# Substitutions in a minibinder against Leptospira TsaE

The target was TsaE, a tRNA threonylcarbamoyladenosine biosynthesis protein from *Leptospira ryugenii*: MNEVHILASEADFQKVSSAFQNYLDNILKVTDTVCFLLSGHMGAGKTTFVREILKSMGSKDQVNSPTFNLHQTYEAKNTIIHHFDLYRIHEEEEIFQLGFEELWGKEGISFIEWWDRASHLLPKEHCYEILIYSNHPEVREYIFREKKL

The starting design was a 76-residue helical minibinder: PSLEELPGETQRQIRLMYAAAKRRLPLMREDLKEHGVSPAESARIVQQFLDNFGGVLRRRFGPEVAEAIVELLEQQ

The predicted pose of the binder on its target:
Amino acid sequence: MNEVHILASEADFQKVSSAFQNYLDNILKVTDTVCFLLSGHMGAGKTTFVREILKSMGSKDQVNSPTFNLHQTYEAKNTIIHHFDLYRIHEEEEIFQLGFEELWGKEGISFIEWWDRASHLLPKEHCYEILIYSNHPEVREYIFREKKL
Amino acid sequence: PSLEELPGETQRQIRLMYAAAKRRLPLMREDLKEHGVSPAESARIVQQFLDNFGGVLRRRFGPEVAEAIVELLEQQ
């Protein structure tokens, strides 16, 4: 799939969510499961991106950051959606023993923040990176691309 | 099926997962306290962890194992 590049303000996030839903729809034509690997420095907008995407997909659940509890599960459009934040786990073995990799590439859609903590546990196929750059106070850059692992 | 009725390798996997969650819980509670999260909110966040971990167990081993393990963890 071709890379997608989007420049958008916070007020124009519908442009990002529309582009992401189109990107996701094309992925789901060839696979039932996908991992989205969120990249960006702390404060770049990774958790906000996931929250806004879930809202745009029609999730009725209150979307909370999984920073402390590591994992949240949602349902939208007849799809199970997982959101992980691995910031507070330093050992890949702990991630394995909590069973998170049993979901990655095996059930629904996973959004994974701080995914480099678990690089060896990620599936070798159907991983995509979402890069978020906040180099300007009012505009963020969003990049969707395939991730070879 | 009760835990004792499962194959030995399956029992080992369940014990490893239980031990990992049991080790994570006090770390999670300490992090929440250090960040000034209220006791009520901390209890809610801990329960969300247990519910989602129970979901992983349920997917792998069925509802009976998941309910038993989560119940043991709730006593932590």
């Amino acid at each position: 799939m071709n890379e997608v590049h989007i420049l958008a303000s916070e007020a124009d996030f519908q442009k990002v969510s529309s582009a992401f839903q189109n990107y996701l729809d094309n992925i789901l034509k060839v696979t039932d499961t996908v991992c989205f690997l969120l990249s960006g420095h702390m404060g770049a907008g990774k958790t906000t991106f996931v929250r806004e995407i879930l809202k745009s997909m029609g999730s009725k659940d209150q979307v909370n950051s999984p920073t402390f509890n590591l994992h949240q599960t949602y349902e939208a459009k007849n799809t199970i959606i997982h959101h992980f934040d691995l910031y507070r786990i330093h050992e890949e073995e702990e991630i394995f023993q909590l069973g998170f990799e049993e979901l990655w590439g095996k059930e629904g859609i996973s959004f994974i923040e701080w995914w480099d903590r678990a690089s060896h546990l990620l599936p070798k196929e159907h991983c995509y990176e979402i890069l978020i750059y906040s180099n300007h106070p009012e505009v963020r850059e969003y990049i969707f691309r395939e991730k070879k692992l | 099926p009760s835990l004792e009725e499962l194959p030995g390798e399956t029992q080992r996997q369940i014990r490893l997962m239980y031990a990992a969650a049991k080790r994570r819980l006090p770390l999670m509670r300490e992090d929440l306290k250090e960040h000034g999260v209220s006791p009520a909110e901390s209890a809610r966040i801990v329960q969300q962890f247990l519910d989602n971990f129970g979901g992983v167990l349920r997917r792998r081993f069925g509802p009976e194992v998941a309910e038993a393990i989560v119940e043991l963890l709730e006593q932590q």

All structures and binding effects described here came from computation, not experiment.

The site on the target ran from an exposed loop carrying Phe68, Asn69 and Leu70, along a strand from His71 to Thr73, to a helical stretch presenting Leu98 and Leu103. The target's Arg88, Glu94, Glu102 and Glu107 added charge around these hydrophobic patches. The binder covered the site with its first two helices. Each mutant was made from the current lead, initially the starting design.

## Ala20 to Gly, Asp31 to Leu and Phe49 to Leu

Binder Ala20 rested on target Gln97 and Leu98, Asp31 touched target Phe68 and paired with Arg88, and Phe49 lay against target Asn69 and Leu98. With these substitutions in place, the target was predicted to be engaged far worse than by the current lead. No reliable pose emerged. Lost packing, a lost salt bridge and a helix loosened by glycine could each have contributed.

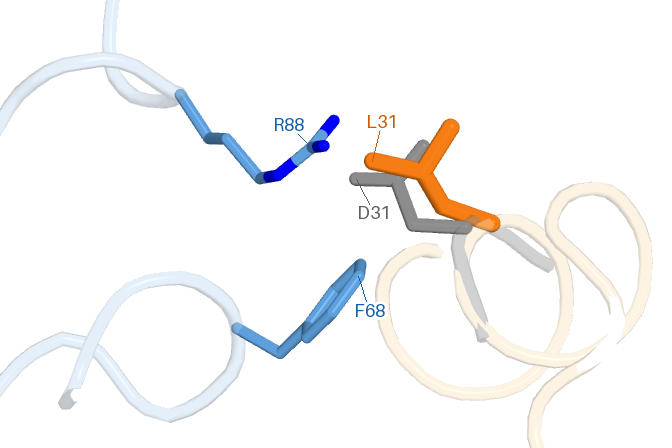
Asp31 to Leu, overlaid on the earlier pose beside target Phe68 and Arg88, with the old side chain gray, the new one orange and target residues blue. Throughout, dashed lines are the polar contacts of just the one model drawn; the text goes by what most predictions agree on, which may be fewer bonds.

## Asn52 to Lys, Glu67 to Arg and Leu72 to Ala

Binder Asn52 hydrogen-bonded to the target strand at Thr73 and the His71 backbone, while binder Glu67 and Leu72, in helix 3, made no lasting contact. Predicted binding strength was far lower than for the current lead. Lys52 still reached both target residues but lost the backbone bond, and several contacts elsewhere shifted. Lysine may fit the strand poorly, though the helix 3 substitutions could also have mattered.

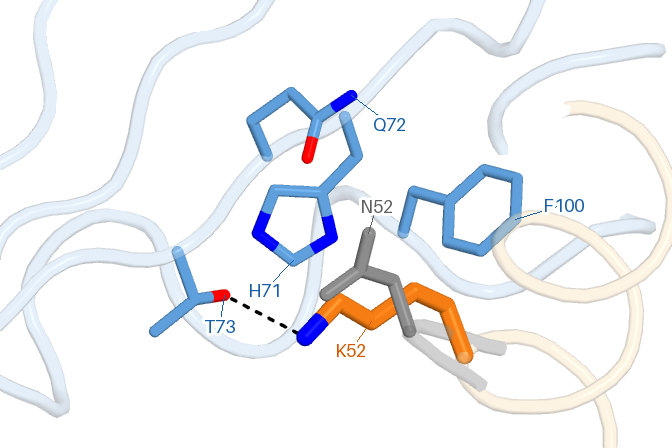
Asn52 to Lys beside target His71, Gln72, Thr73 and Phe100.

## Arg24 to Lys, Leu32 to Asn and Arg59 to Met

Binder Arg24 and Arg59 formed salt bridges with target Glu94 and Glu107, respectively, and Leu32 leaned on target Phe68. This mutant's computed affinity was far lower than the current lead's. It could not be placed with confidence, so the cause stayed open; a polar asparagine facing the target's aromatic ring was one candidate.

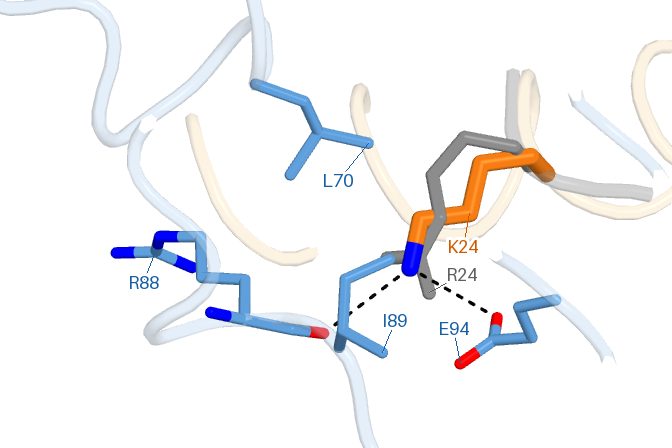
Arg24 to Lys among target Leu70, Arg88, Ile89 and Glu94.

## Phe49 to Asn, Asn52 to Leu and Arg60 to His

Along binder helix 2, Phe49 met target Asn69 and Leu98, Asn52 bonded to the target strand, and Arg60 paired with target Glu102. With all three replaced, the binder was expected to bind far less tightly. No convincing complex resulted, perhaps because aromatic packing, an amide's hydrogen bonds and a positive charge were removed together.

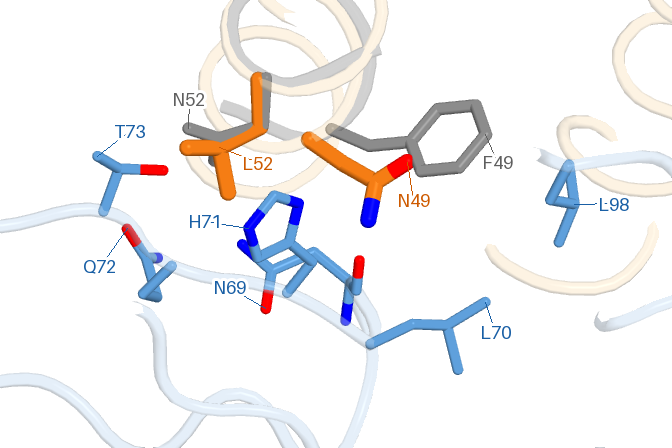
Asn52 to Leu and Phe49 to Asn, overlaid on the earlier pose near target Asn69 through Thr73 and Leu98.

## Asp51 to Asn

Binder Asp51 sat in helix 2 without persistent target contact. After the substitution, predicted affinity was about the same, and the lead was kept. Asn51 also stayed clear of the target, suggesting that this charge mattered little.

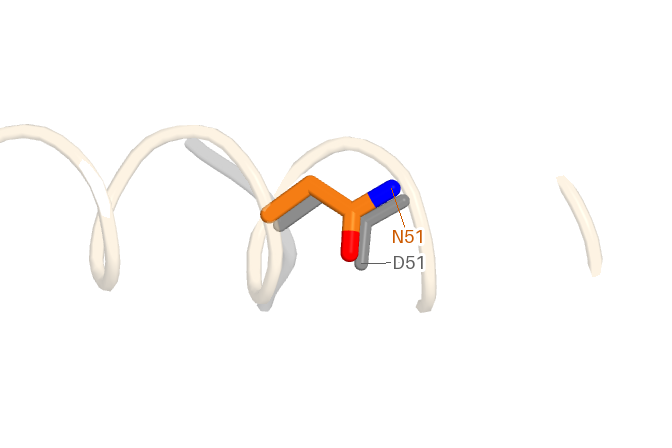
Asp51 to Asn, with no target residue near enough to draw.

## Pro26 to Ala

Binder Pro26 lay within helix 1, off the interface. With alanine in place, the modelled binder engaged the target worse than the current lead did. Ala26 made no contact either, but binder Ala20, Met28 and Phe49 lost their packing against target Leu98, Phe68 and Asn69, respectively, while binder Phe49 and Val56 picked up target Phe100. Alanine usually suits a helix better, but this proline may have shaped helix 1 to fit the site.

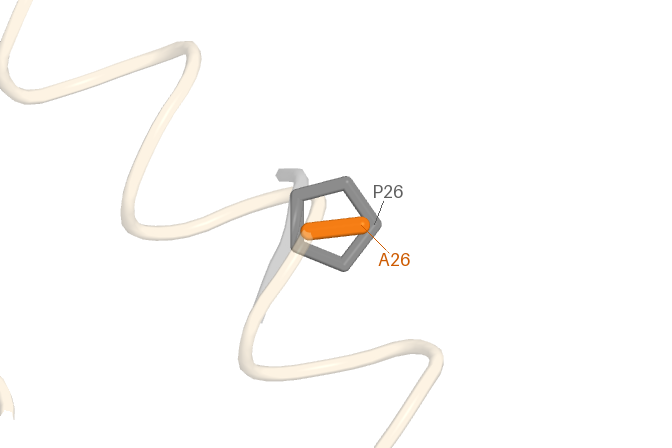
Pro26 to Ala, with no target residue within drawing range.

## Phe49 to Leu, Asn52 to Gln and Arg59 to Tyr

Binder Phe49 contacted target Asn69 and Leu98, Asn52 held target His71 and Thr73, and Arg59 reached target Lys106 and Glu107. Computed binding strength fell far below the current lead's, with no dependable pose. A smaller hydrophobe at 49 or a longer amide at 52 might have spoiled the fit, but no substitution was isolated.

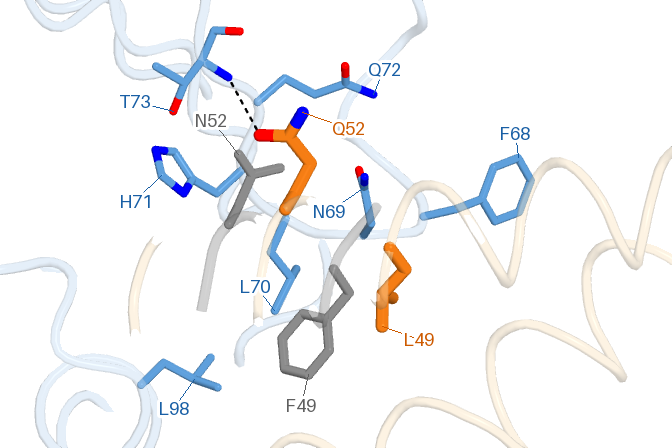
Asn52 to Gln and Phe49 to Leu near target Phe68 through Thr73 and Leu98.

## Thr10 to Ile, Leu16 to Lys and Leu72 to Ala

Of these binder residues, only Leu16 reached the target, grazing its Gln97. The mutant's predicted affinity roughly matched the current lead's, and it was not carried forward. Lys16 settled against target Gln97, while binder Arg23 lost its hydrogen bond there and Ala20 came away from target Leu98. Gains and losses may have cancelled.

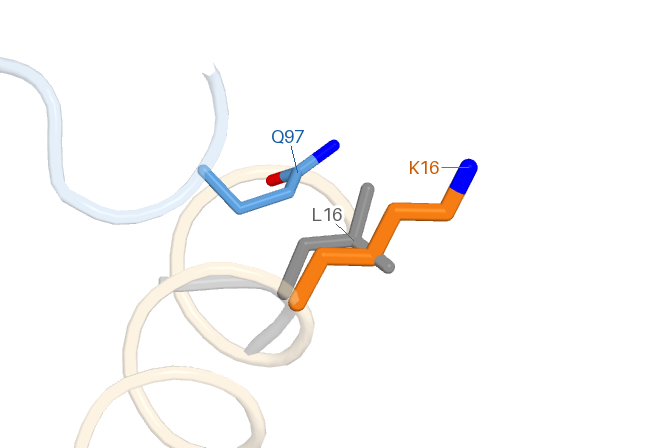
Leu16 to Lys beside target Gln97.

## Arg23 to His

Binder Arg23, in helix 1, hydrogen-bonded to target Gln97. With histidine, the binder was expected to bind about as tightly, so arginine stayed. His23 only brushed target Glu94, but binder Leu16 now packed against target Gln97. The hydrogen bond was apparently dispensable, or else compensated for.

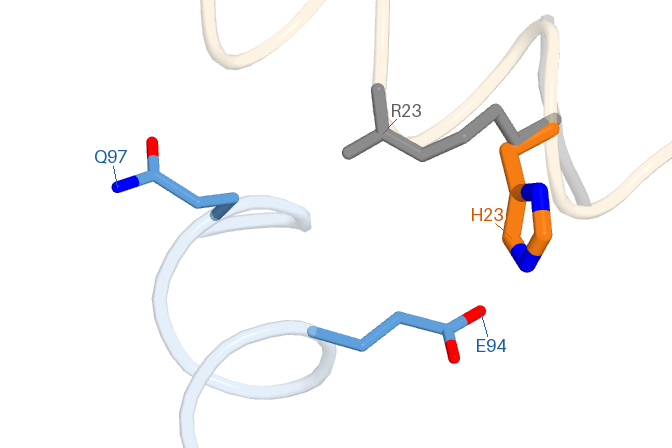
Arg23 to His near target Glu94 and Gln97.

## Ile45 to Val

Binder Ile45, in helix 2, rested against target Asn69. After the change to valine, computed affinity was essentially the same, and the lead stood. Val45 preserved that contact, which probably explained the tolerance, although binder His35 lost its hydrogen bond to target Arg88.

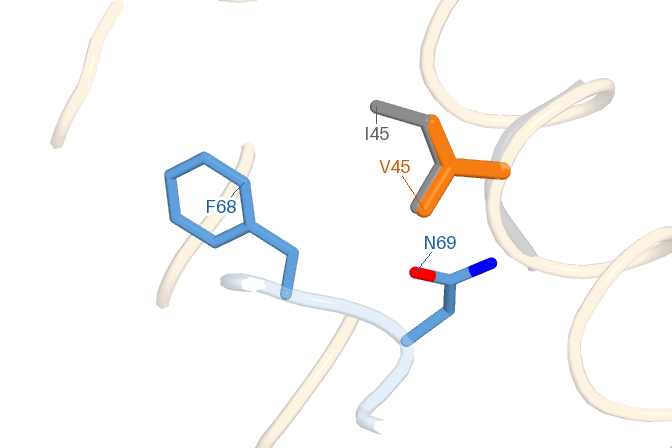
Ile45 to Val beside target Phe68 and Asn69.

## Leu32 to Lys

Binder Leu32 was among the helix 1 residues surrounding target Phe68. With lysine in place, predicted engagement of the target was far worse than for the current lead. Lys32 left the ring and merely skimmed target Asn69. Binder Met28 also lost target Phe68, and contacts with target Arg88 thinned, despite new hydrogen bonds elsewhere. A charge seemed to disrupt this hydrophobic cluster.

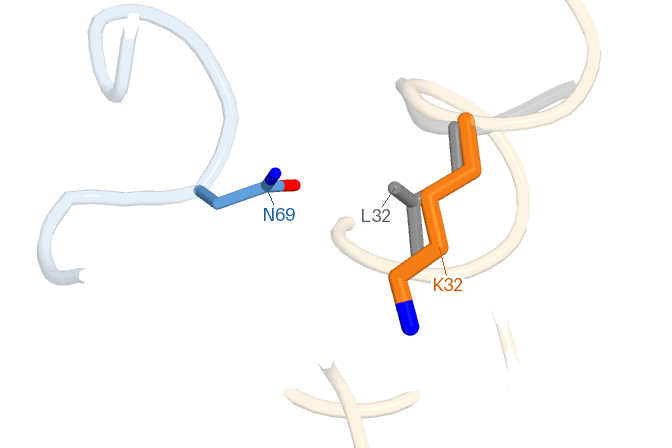
Leu32 to Lys near target Asn69, with the old binder overlaid on the new pose.

## Arg59 to Phe

Binder Arg59, in helix 2, bonded to the backbone of target Lys106 and formed a salt bridge with target Glu107. Modelled binding strength was higher than for the current lead, and this mutant became the new lead. Phe59 lay against target Leu103, Lys106 and Glu107. Covering the leucine and nearby aliphatic carbons probably outweighed the lost polar bonds, which included the salt bridge from binder Arg60 to target Glu102.

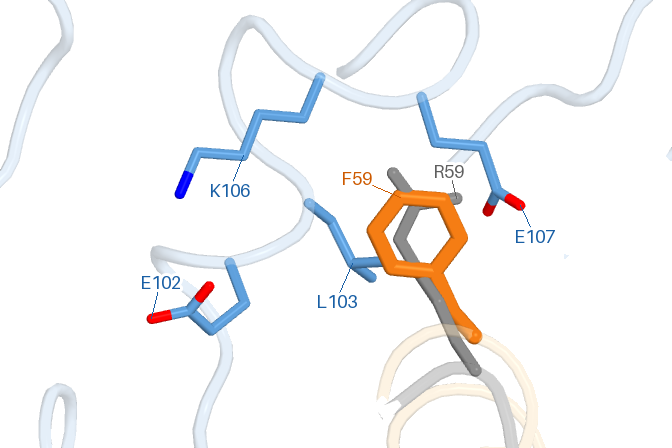
Arg59 to Phe among target Glu102, Leu103, Lys106 and Glu107.

## Met17 to Glu, Ala21 to Gly and Arg24 to Gln

Binder Met17 lightly touched target Gln97, Leu98 and Gly99, Ala21 grazed target Leu98, and Arg24 lay on target Leu70 while pairing with Glu94. The mutant's predicted affinity was far lower than that of the Phe59 lead, and its pose was uncertain. Adding an acid and removing a base near an acidic surface could have hurt, as could glycine within a helix.

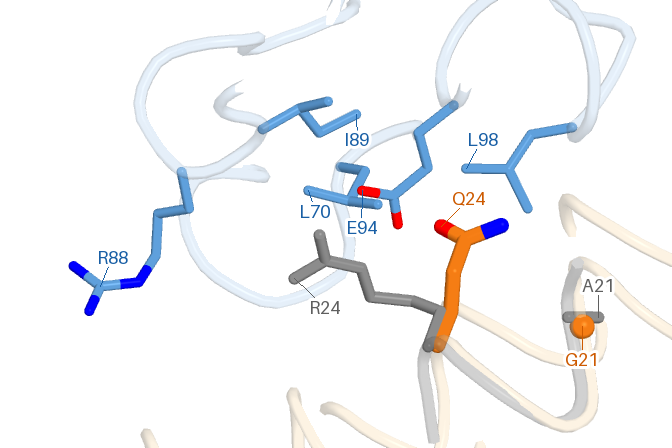
Arg24 to Gln and Ala21 to Gly, overlaid on the earlier pose near target Leu70, Glu94 and Leu98.

## Met17 to Asp

Binder Met17 made only glancing contact with target Gln97 through Gly99. With aspartate, the binder was expected to bind less tightly. Asp17 retained just a faint touch on target Gln97. A short, charged side chain was probably a poor neighbour for target Leu98, and aspartate also tends to weaken helices.

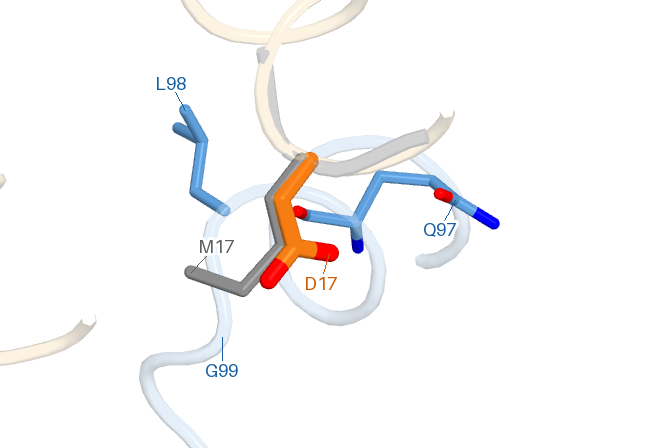
Met17 to Asp near target Gln97, Leu98 and Gly99.

## Asn52 to His

In the current lead, binder Asn52 hydrogen-bonded to the target backbone at His71 and Thr73 and to the side chains of target Gln72 and Thr73. After the substitution, computed affinity was lower. His52 lay along the same residues but kept only the bond to the Thr73 backbone. The small amide evidently matched the strand's hydrogen-bonding groups better than a ring did.

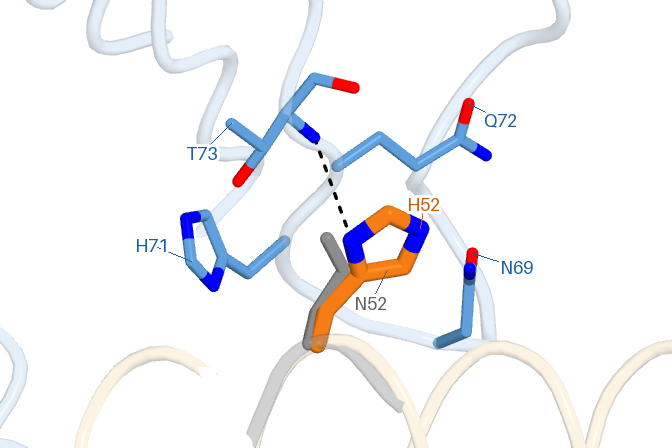
Asn52 to His beside target Asn69, His71, Gln72 and Thr73.

## Leu32 to His

Binder Leu32 offered target Phe68 a purely nonpolar surface. With histidine in place, the target was predicted to be engaged worse than by the current lead. His32 kept the contact and added a bond to that residue's backbone, while binder Phe49 gained target Leu70. These contacts did not explain the decline; burying a polar ring may have cost more than it returned.

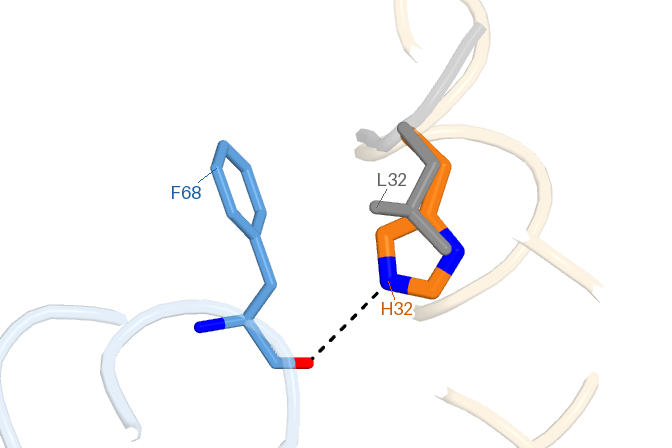
Leu32 to His beside target Phe68.

## Arg60 to Gln

Binder Arg60 still touched target Glu102 in the current lead, though without a salt bridge. Predicted binding strength for the glutamine mutant was about level with the lead's, and arginine was retained. Gln60 made the same contact, so presumably little was sacrificed, although binder Ala20 slipped off target Leu98.

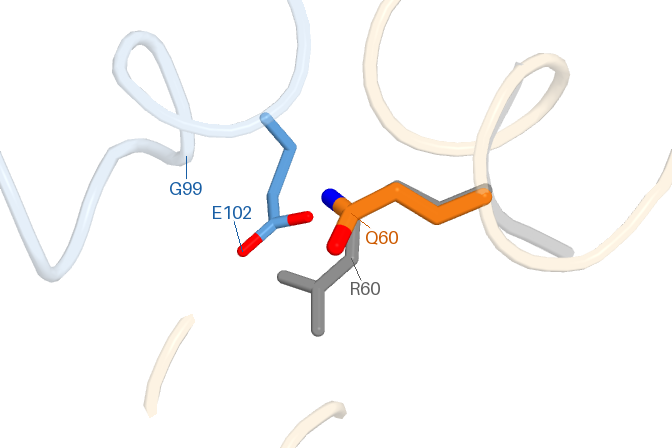
Arg60 to Gln near target Gly99 and Glu102.

## Pro1 to Phe, Gln13 to Arg and Leu16 to Ile

Binder Pro1, at the amino terminus, and Gln13, in helix 1, had no stable target contact, while Leu16 just reached target Gln97. This mutant's computed affinity was higher than the current lead's, and all three substitutions were kept. Arg13 formed salt bridges with target Glu101 and Glu102, and lay against target Phe96 while bonding to its backbone. Ile16 packed against target Gln97, and Phe1 stayed off the interface.

Elsewhere, binder Met17 closed onto target Leu98 and Gly99, Arg60 regained its salt bridge, and Val56 lost target Gly99. Arginine reaching an acidic patch was a plausible source of the gain, but the three effects were not separated.

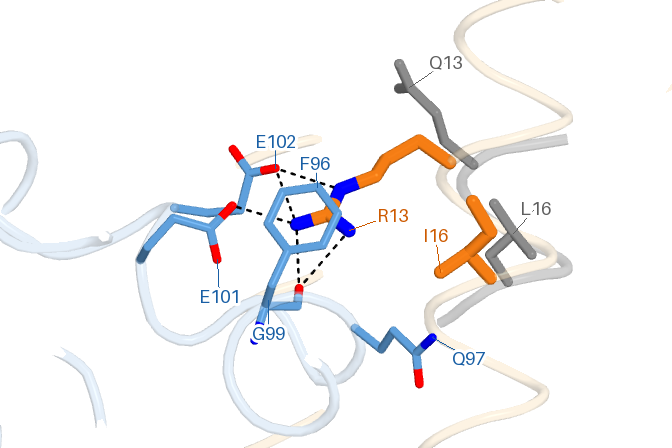
Gln13 to Arg and Leu16 to Ile near target Phe96, Gln97, Glu101 and Glu102.

## The resulting design and what TsaE asks of a binder

The best design combined Pro1 to Phe, Gln13 to Arg, Leu16 to Ile and Arg59 to Phe, and was predicted, in a confident pose, to bind far better than the start.

Its sequence was: FSLEELPGETQRRIRIMYAAAKRRLPLMREDLKEHGVSPAESARIVQQFLDNFGGVLRFRFGPEVAEAIVELLEQQ

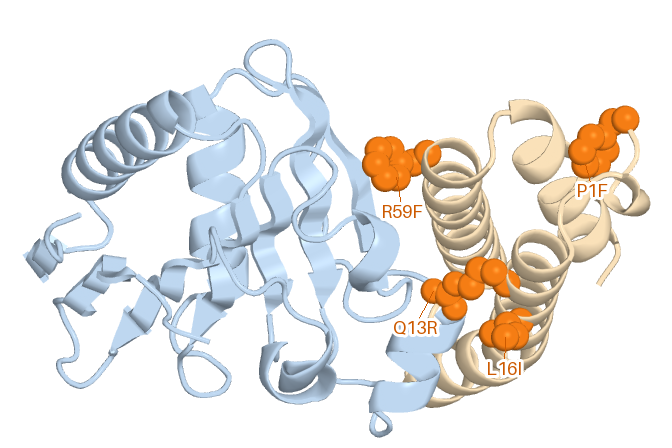
The final complex, with the target pale blue, the binder pale orange and side chains differing from the start as orange spheres.

The predictions favored nonpolar cover for the target's hydrophobic patches: leucine at binder position 32 against target Phe68, phenylalanine at 59 against target Leu103, and methionine over aspartate at 17, near target Leu98. Opposite the target strand they favored the compact, hydrogen-bonding amide of binder Asn52. Binder Pro26 was worth keeping despite making no contact.

Evidence from combined substitutions was less direct. It supported arginines at binder positions 13 and 24 facing the target's glutamates, Asp31 opposite target Arg88, Ile16 on target Gln97, and Phe49 against target Asn69. Binder positions 23, 45, 51 and 60 each tolerated the one replacement tested alone.

The predictions argued against polar or charged residues at binder position 32, acids at 17 and larger side chains at 52. They also disfavored replacing several established contacts at once, which left every such mutant without a reliable pose.